The binder covers a mostly helical surface, together with an adjoining loop, on an anti-sigma regulatory factor (Ser/Thr protein kinase) from Mycobacteriaceae. Every structure and outcome described here is a computational prediction, and none comes from experiment.

Target sequence: MIDSMPPAEVANAERFERFGLDADAEAVARVRQDFAGWLKRFFDLDSVRCSDLVLAINEALANSAEFAYVLADSPGTIDIEATHLADEQKLIVFISDRGTWRTPQTDPAPRTRGRGIPLMETLSDDYAIEKSADGTRVRMEWHGVGRT

The starting design, a 92-residue minibinder: EDYRVEIFRYVVELGGQTINIRIVILRDEDDGEIEIFVYFFPDDINDIYRLIVDIKDKDEIEIEPEDPFFDYPDEILDFIYDFIKEVVKEIR

This is the structural model for those sequences.
Amino acid sequence: MIDSMPPAEVANAERFERFGLDADAEAVARVRQDFAGWLKRFFDLDSVRCSDLVLAINEALANSAEFAYVLADSPGTIDIEATHLADEQKLIVFISDRGTWRTPQTDPAPRTRGRGIPLMETLSDDYAIEKSADGTRVRMEWHGVGRT
Amino acid sequence: EDYRVEIFRYVVELGGQTINIRIVILRDEDDGEIEIFVYFFPDDINDIYRLIVDIKDKDEIEIEPEDPFFDYPDEILDFIYDFIKEVVKEIR
């Protein structure tokens, strides 16, 4: 076993976890592919719904990679965790970073925002975002998600 | 007012492959300005390709990949570009 710092990985019927991902495009692409494989393995989703779900998480991951660590002196990390609540047929995904998100510097500017936030909200059944000095946490939910 | 998001979903079969296309229109509720993005990807979703759609005056629609080093089979890409242009003329 390598030292105590490798990213934690879980992928079973109830949980998908990747903690400590590098906040860069290569790590985002890798975890997107892993997540898509997890969805196809365990859940009864048609291809359209599966693709929409993966697009939504991809936009959240990309936002964290692009915006959370812009002013940081060193690369940051991203966490993704998903839980399937079988009794509720609900899939809940959290994507988190620990950077200092830069809010738009022109307050109150015309409402312009990253293109991913409207997409995440539109592609999920429920959406929330929490911003703080400690980072950003995005929650997305999908309903009617059954096991294979 | 803010953005209105519309997503149009298509599946095409080309060269023995199934290709998913998502045309995303962001419409500014205040001035009606639009931004159009297209994602296309195979069913296994190993890669997601993003295209930027630029509407010139009149009916001129230009499409370019977001990644300048984008490489994809020309015959398939030409079909996808033609498909997107026809659909965008109808839905915008």

The binder's strands lie across a hydrophobic patch formed by target Leu55, Pro118, Leu119 and Leu123, flanked by the charged Asp52 and Arg115. A binder loop reaches target Arg32 and Gln33. Each step modifies the incumbent, the best design so far, and is compared with it. Substituted residues always belong to the binder, and their contact partners to the target.

Step 1 combines D2Q, R9G and I48L. Asp2 has no steady contact, Arg9 forms a salt bridge with Asp52, and Ile48 packs against Arg32 and Leu55. Swapping these in leaves a weaker predicted binder. Leu48 keeps those contacts and adds Asn58, while Gln2 and Gly9 engage nothing, so the lost salt bridge is the likeliest cause.

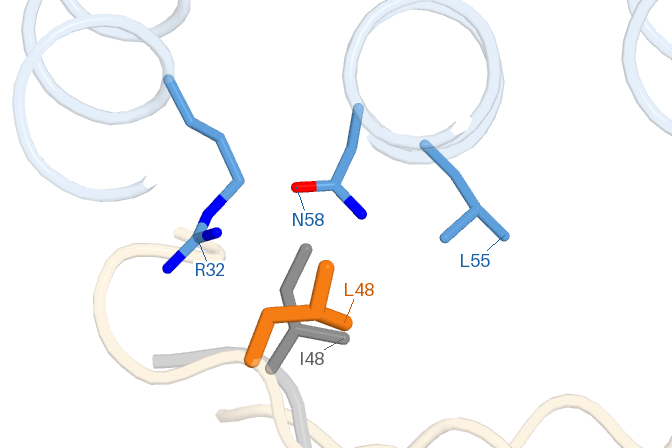
I48L beside target Arg32, Leu55 and Asn58, with the old side chain gray, the new one orange and target residues blue. The close-ups each come from a single predicted structure, whose polar contacts are dashed; the text counts only contacts that most of the models share.

Step 2 makes L26N, E35V and F41E. Leu26 rests on Arg115, Glu35 pairs with its charge, and Phe41 covers Ser51 and Leu55. With these in place, predicted affinity falls sharply. The pose shifts, with Asn26 hydrogen-bonding to Arg115 and Glu41 to Ser51. These bonds apparently cannot replace the salt bridge, which Val35 cannot form, and the aromatic cover on Leu55.

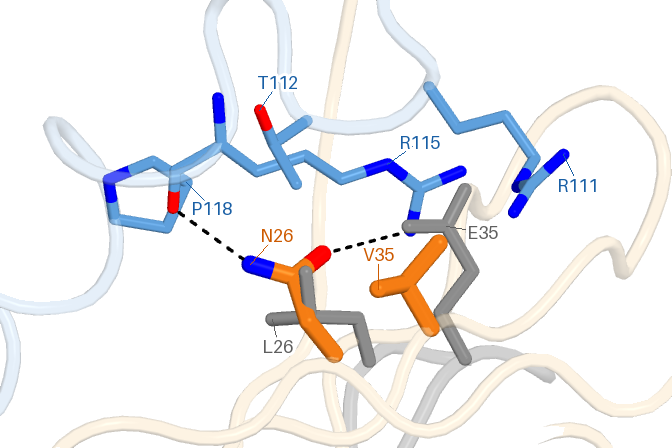
E35V and L26N near target Thr112, Arg115 and Pro118.

Step 3 pairs L26F, at the Arg115 contact, with N46A, where the loop backbone hydrogen-bonds to Arg32 and Gln33. The pair improves predicted binding and becomes the incumbent. Phe26 reaches Leu119 as well as Arg115, and Ala46 keeps the Arg32 bond while packing on Gln33. Binder Asn20 and Asp44 also engage target Ser47 and Lys40, respectively. Broader packing may explain the gain, though neither substitution is tested alone.

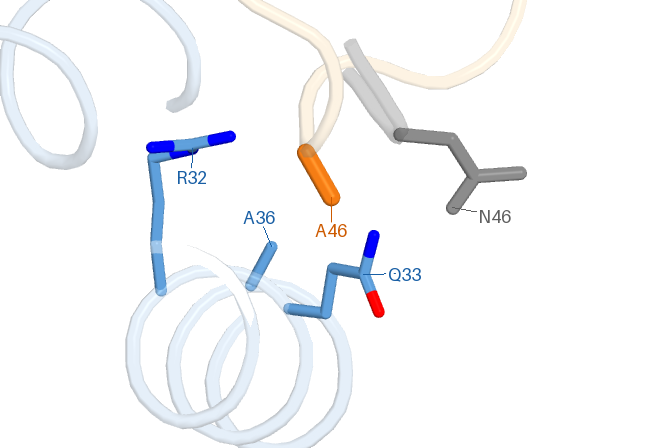
N46A beside target Arg32, Gln33 and Ala36.

Step 4 introduces I7S and F37E. Ile7, on the first strand, sits against Leu119, Thr122 and Leu123, and Phe37 leans on Arg115. Predicted binding is far down, and the complex cannot be modelled with confidence. A small polar serine plausibly leaves the leucine patch uncovered, but there are no reliable contacts to confirm this.

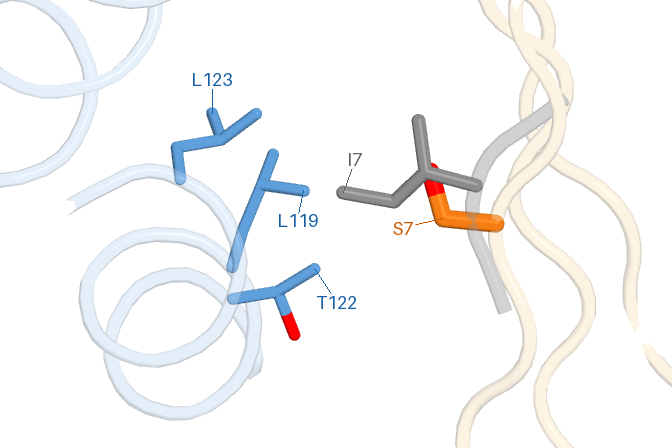
I7S with target Leu119, Thr122 and Leu123.

Step 5 applies I7A at that same patch and F41Y over Ser51 and Leu55. The swap yields a much weaker predicted binder. In a shifted pose, Ala7 makes no lasting contact and Tyr41 keeps only Ser51. Alanine is probably too short, and the added hydroxyl may keep the ring off Leu55.

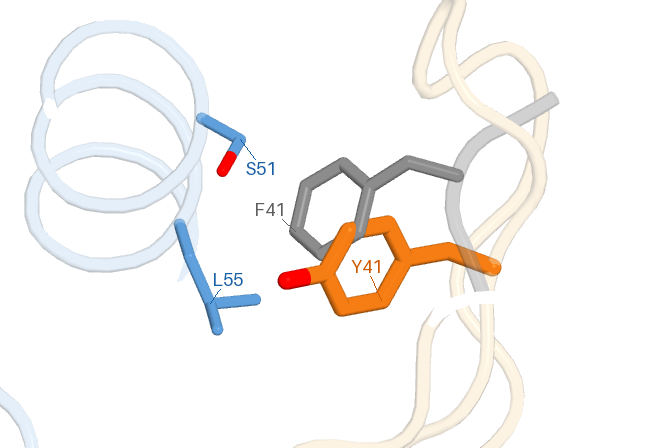
F41Y beside target Ser51 and Leu55.

Step 6 combines V5T, R9E and E35Y. Val5 packs against Pro118 and Thr122, while Arg9 and Glu35 form salt bridges to Asp52 and Arg115. Modelled affinity drops steeply. Thr5 loses Pro118, Glu9 only grazes Val48, and Tyr35 only brushes Thr112. Giving up both ion pairs, and placing an acid near Asp52, probably contributes.

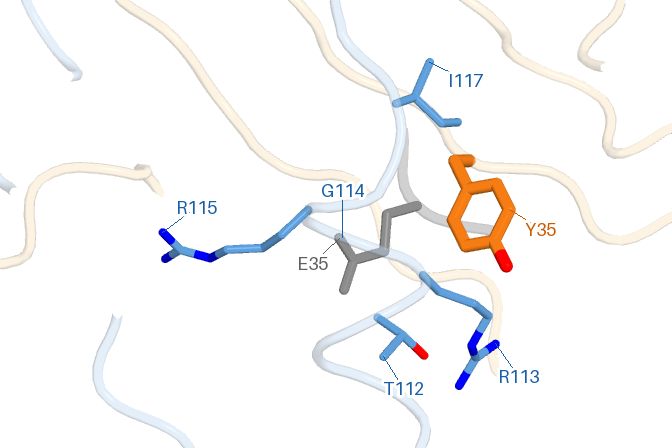
E35Y by the target loop containing Thr112 and Arg115.

Step 7 repeats V5T, over Pro118 and Thr122, with V24Y at a Leu119 contact and E35D at the Arg115 salt bridge. The set greatly worsens predicted binding. Tyr24 adds Leu123, but Thr5 scarcely reaches Thr122 and Asp35 has no steady partner. Aspartate keeps the charge yet seems too short to use it.

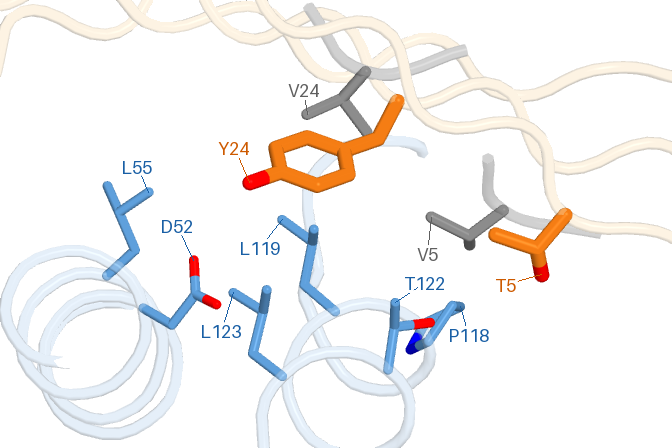
V24Y and V5T near target Pro118, Leu119, Thr122 and Leu123.

Step 8 makes F37I, Y39K and I48V. Phe37 touches Arg115, Tyr39 spans Leu55 and Leu119, and Ile48 now lies against Arg32, Val54, Leu55 and Asn58. Computed binding is sharply down. Lys39 retains both leucines and gains a salt bridge to Glu59, but Ile37 loses contact and Val48 of the binder keeps only Arg32. Thinner packing may outweigh the new ion pair.

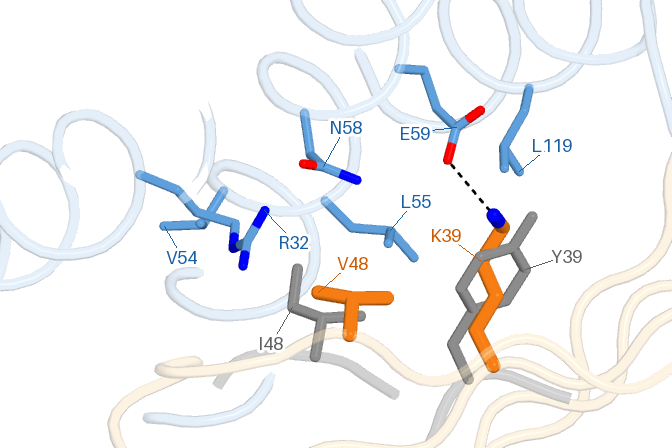
I48V and Y39K near target Arg32, Leu55, Glu59 and Leu119.

Step 9 combines V5G, F41Y and A46T. Val5 covers Pro118 and Thr122, Phe41 covers Ser51 and Leu55, and Ala46 meets Arg32 and Gln33. The result is a far weaker predicted binder. The pose moves, leaving hydrogen bonds from Gly5 to Thr122, Tyr41 to Ser51 and Thr46 to Arg32. Lost packing on Pro118, Leu55 and Gln33 is a plausible cause.

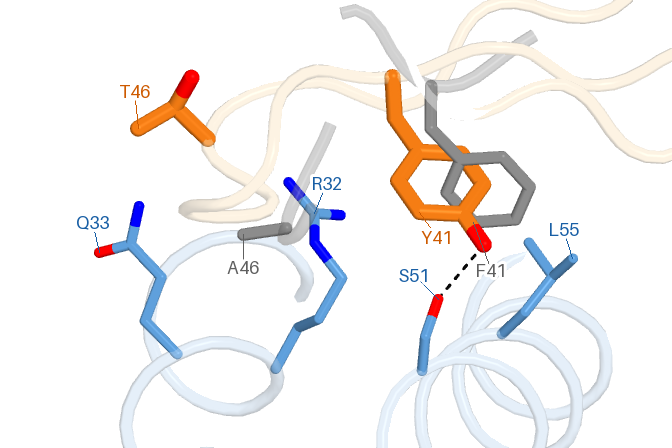
A46T and F41Y near target Arg32, Gln33, Ser51 and Leu55, with the old binder laid onto the new pose.

Step 10 places I7S at the leucine patch, F26W over Arg115 and Leu119, and E35M at the Arg115 salt bridge. Predicted affinity falls heavily, and no reliable pose emerges. Ser7 is shared with step 4, which casts suspicion on it, although the bulkier ring and the lost charge may also matter.

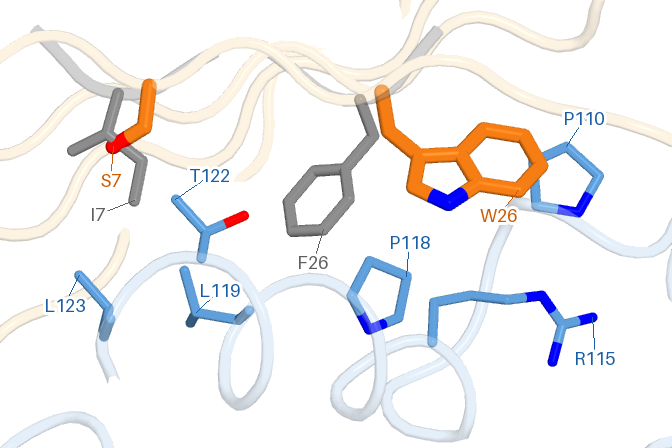
F26W and I7S near target Arg115, Leu119, Thr122 and Leu123.

Step 11 pairs R22E with F41W. Arg22 bonds to the Val48 backbone and forms a salt bridge with Asp52, while Phe41 lies on Ser51 and Leu55. The pair markedly worsens modelled binding. In the displaced pose, Glu22 hydrogen-bonds to Ser51 but sits close to Asp52, and Trp41 misses Leu55. Charge repulsion and an oversized ring are both likely penalties.

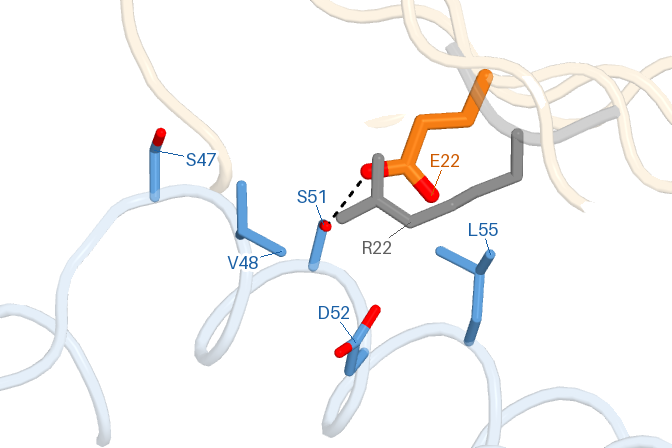
R22E near target Val48, Ser51 and Asp52.

Step 12 makes E1S, at a terminus with no steady contact, and F37E, beside Arg115. Predicted binding is essentially flat, and the incumbent stays. Ser1 remains free and Glu37 packs on Thr112. The ring at position 37 appears dispensable, which points to I7S as the main liability in step 4.

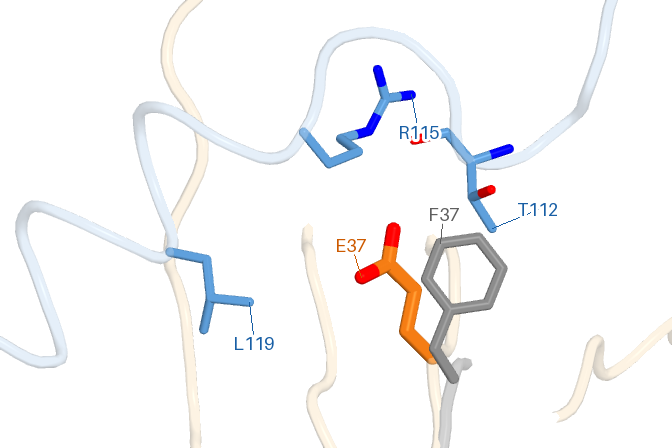
F37E near target Thr112, Arg115 and Leu119.

Step 13 combines Y3D with F41Y. Tyr3 bonds to the Arg111 backbone and packs against Arg115 and Pro118, and Phe41 covers Ser51 and Leu55. The exchange leaves a much weaker predicted binder. Asp3 gains a salt bridge to Arg115 but gives up the packing, and Tyr41 again misses Leu55. Either loss could be responsible.

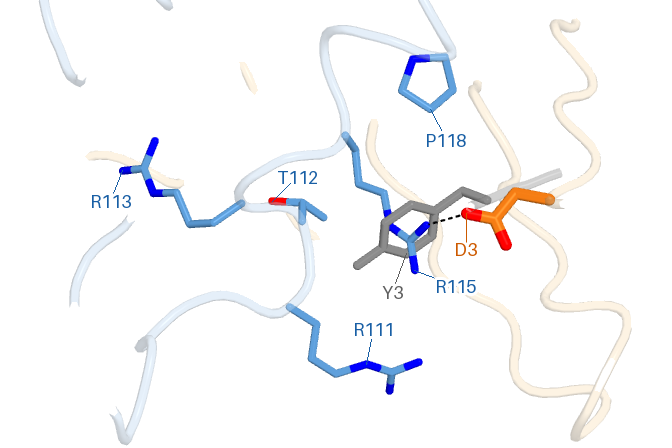
Y3D near target Arg111, Arg115 and Pro118.

Step 14 introduces N20Q and I45S. Asn20 hydrogen-bonds to Ser47 and touches Ser51, while Ile45, in the loop, rests on Ala36, Lys40 and Cys50. Predicted affinity roughly holds, and neither substitution is kept. Gln20 preserves the serine contacts, whereas Ser45 makes no steady contact, suggesting that this peripheral packing contributes little.

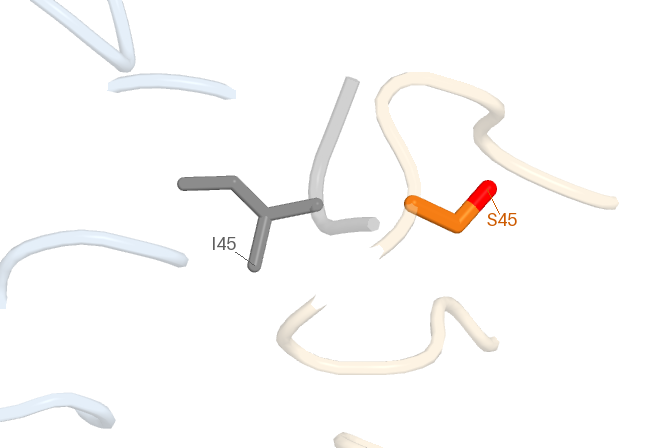
I45S, with the old binder laid onto the new pose and no target residue close enough to draw.

Step 15 sets I7E into the leucine patch and F26Y over Arg115 and Leu119. The pair strongly worsens predicted binding. The binder shifts, bringing Glu7 near the like-charged Asp52 and Tyr26 to Glu59 and Gly116. Both leave Leu119, consistent with that surface preferring nonpolar partners.

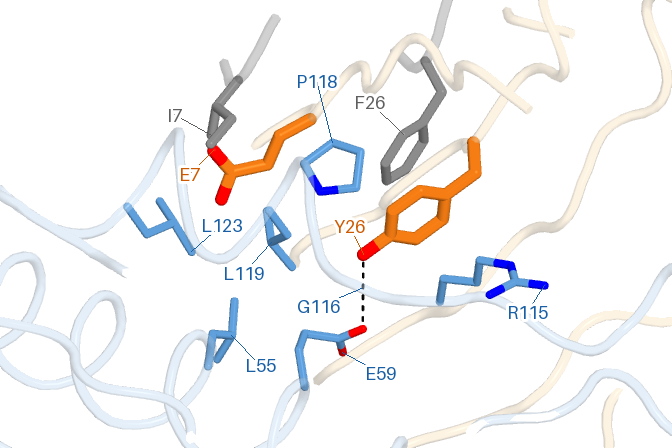
F26Y and I7E near target Glu59, Gly116, Leu119 and Leu123.

Step 16 makes Y39F, over Leu55 and Leu119, and I45N, at Ala36, Lys40 and Cys50. Computed binding is about level, so the incumbent stands. Phe39 keeps both leucines, and the Asn45 backbone bonds to Arg32. The hydroxyl at position 39 seems unnecessary, and position 45 again accepts a polar residue.

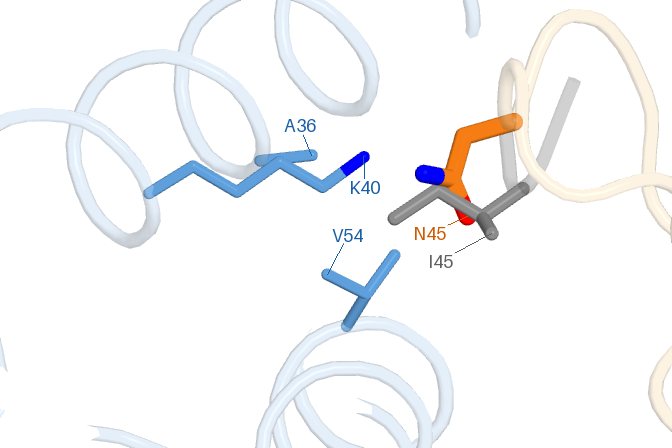
I45N near target Ala36, Lys40 and Val54, with the old binder laid onto the new pose.

Step 17 combines R22K, F37E and D43V. Arg22 engages the Val48 backbone and Asp52, Phe37 touches Arg115, and Asp43 has no steady partner. Swapping these in gives a stronger predicted binder, which becomes the incumbent. Lys22 keeps both interactions and adds packing on Ser51 and Asp52 and a hydrogen bond to Ser51. Glu37 only skims Arg115, and Val43 stays clear of the target. The lysine's closer fit is a plausible reason, but its effect is not isolated.

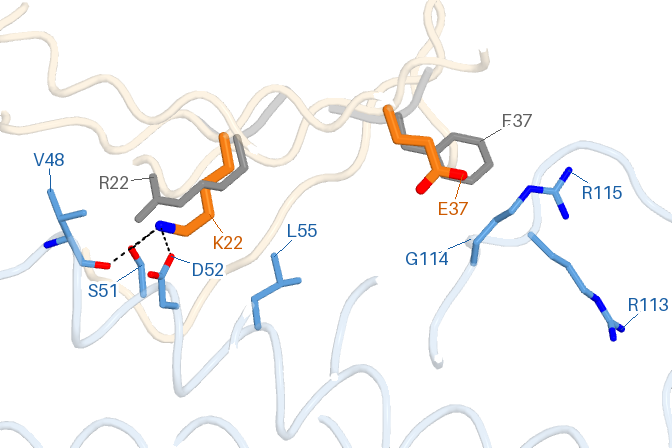
R22K and F37E near target Val48, Ser51, Asp52 and Arg115.

Step 18 applies the reversions F26L and E37F, where Phe26 packs on Arg115 and Glu37 grazes it. Predicted affinity holds about steady, and the incumbent is retained. Leu26 still meets Arg115 and Phe37 touches Thr112, suggesting that both positions allow some latitude.

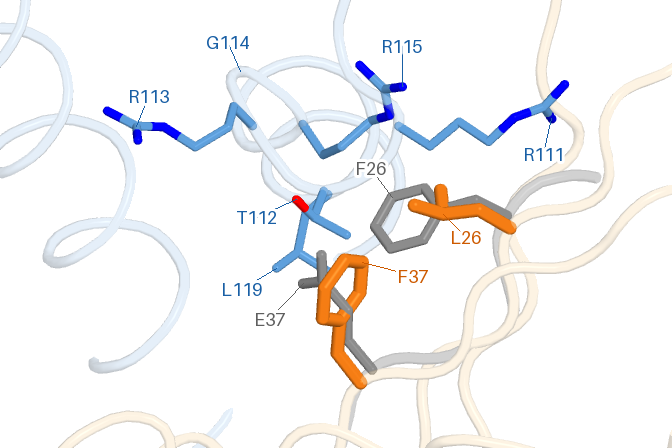
E37F and F26L near target Thr112, Arg115 and Leu119.

The best design overall comes from step 17 and carries R22K, L26F, F37E, D43V and N46A. Its modelled interface is confident, and it is predicted to bind far better than the starting design.

Final sequence: EDYRVEIFRYVVELGGQTINIKIVIFRDEDDGEIEIEVYFFPVDIADIYRLIVDIKDKDEIEIEPEDPFFDYPDEILDFIYDFIKEVVKEIR

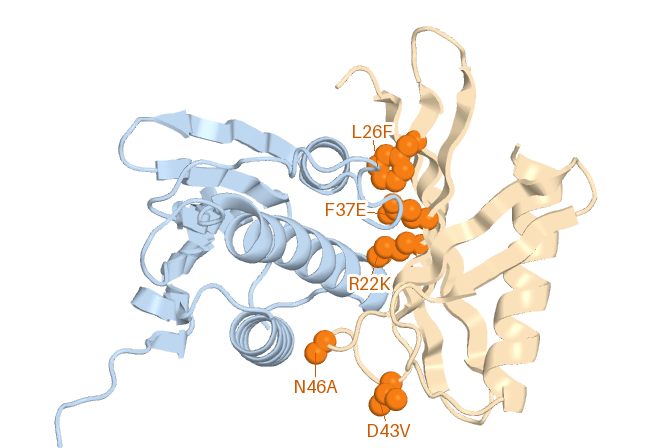
The final complex, with the target pale blue, the binder pale orange and side chains that differ from the start as orange spheres.

For this target, the predictions favor a nonpolar core edged by complementary charges, although every step changes several residues and individual roles are inferred. In the core, they favor binder Val5 and Ile7 over target Pro118, Leu119, Thr122 and Leu123. Around target Leu55, they favor binder Phe41, Ile48 and either tyrosine or phenylalanine at position 39. At the edges, target Asp52 is best met by binder Arg9 and Lys22, and target Arg115 by binder Tyr3, a full-length Glu35, and phenylalanine or leucine at position 26. Binder positions 20, 37 and 45 appear more permissive.

The predictions disfavor small or polar residues at binder positions 5 and 7, replacements for binder Phe41 that uncover target Leu55, and acids facing target Asp52. They also suggest that a new hydrogen bond or salt bridge seldom repays the packing given up to make it.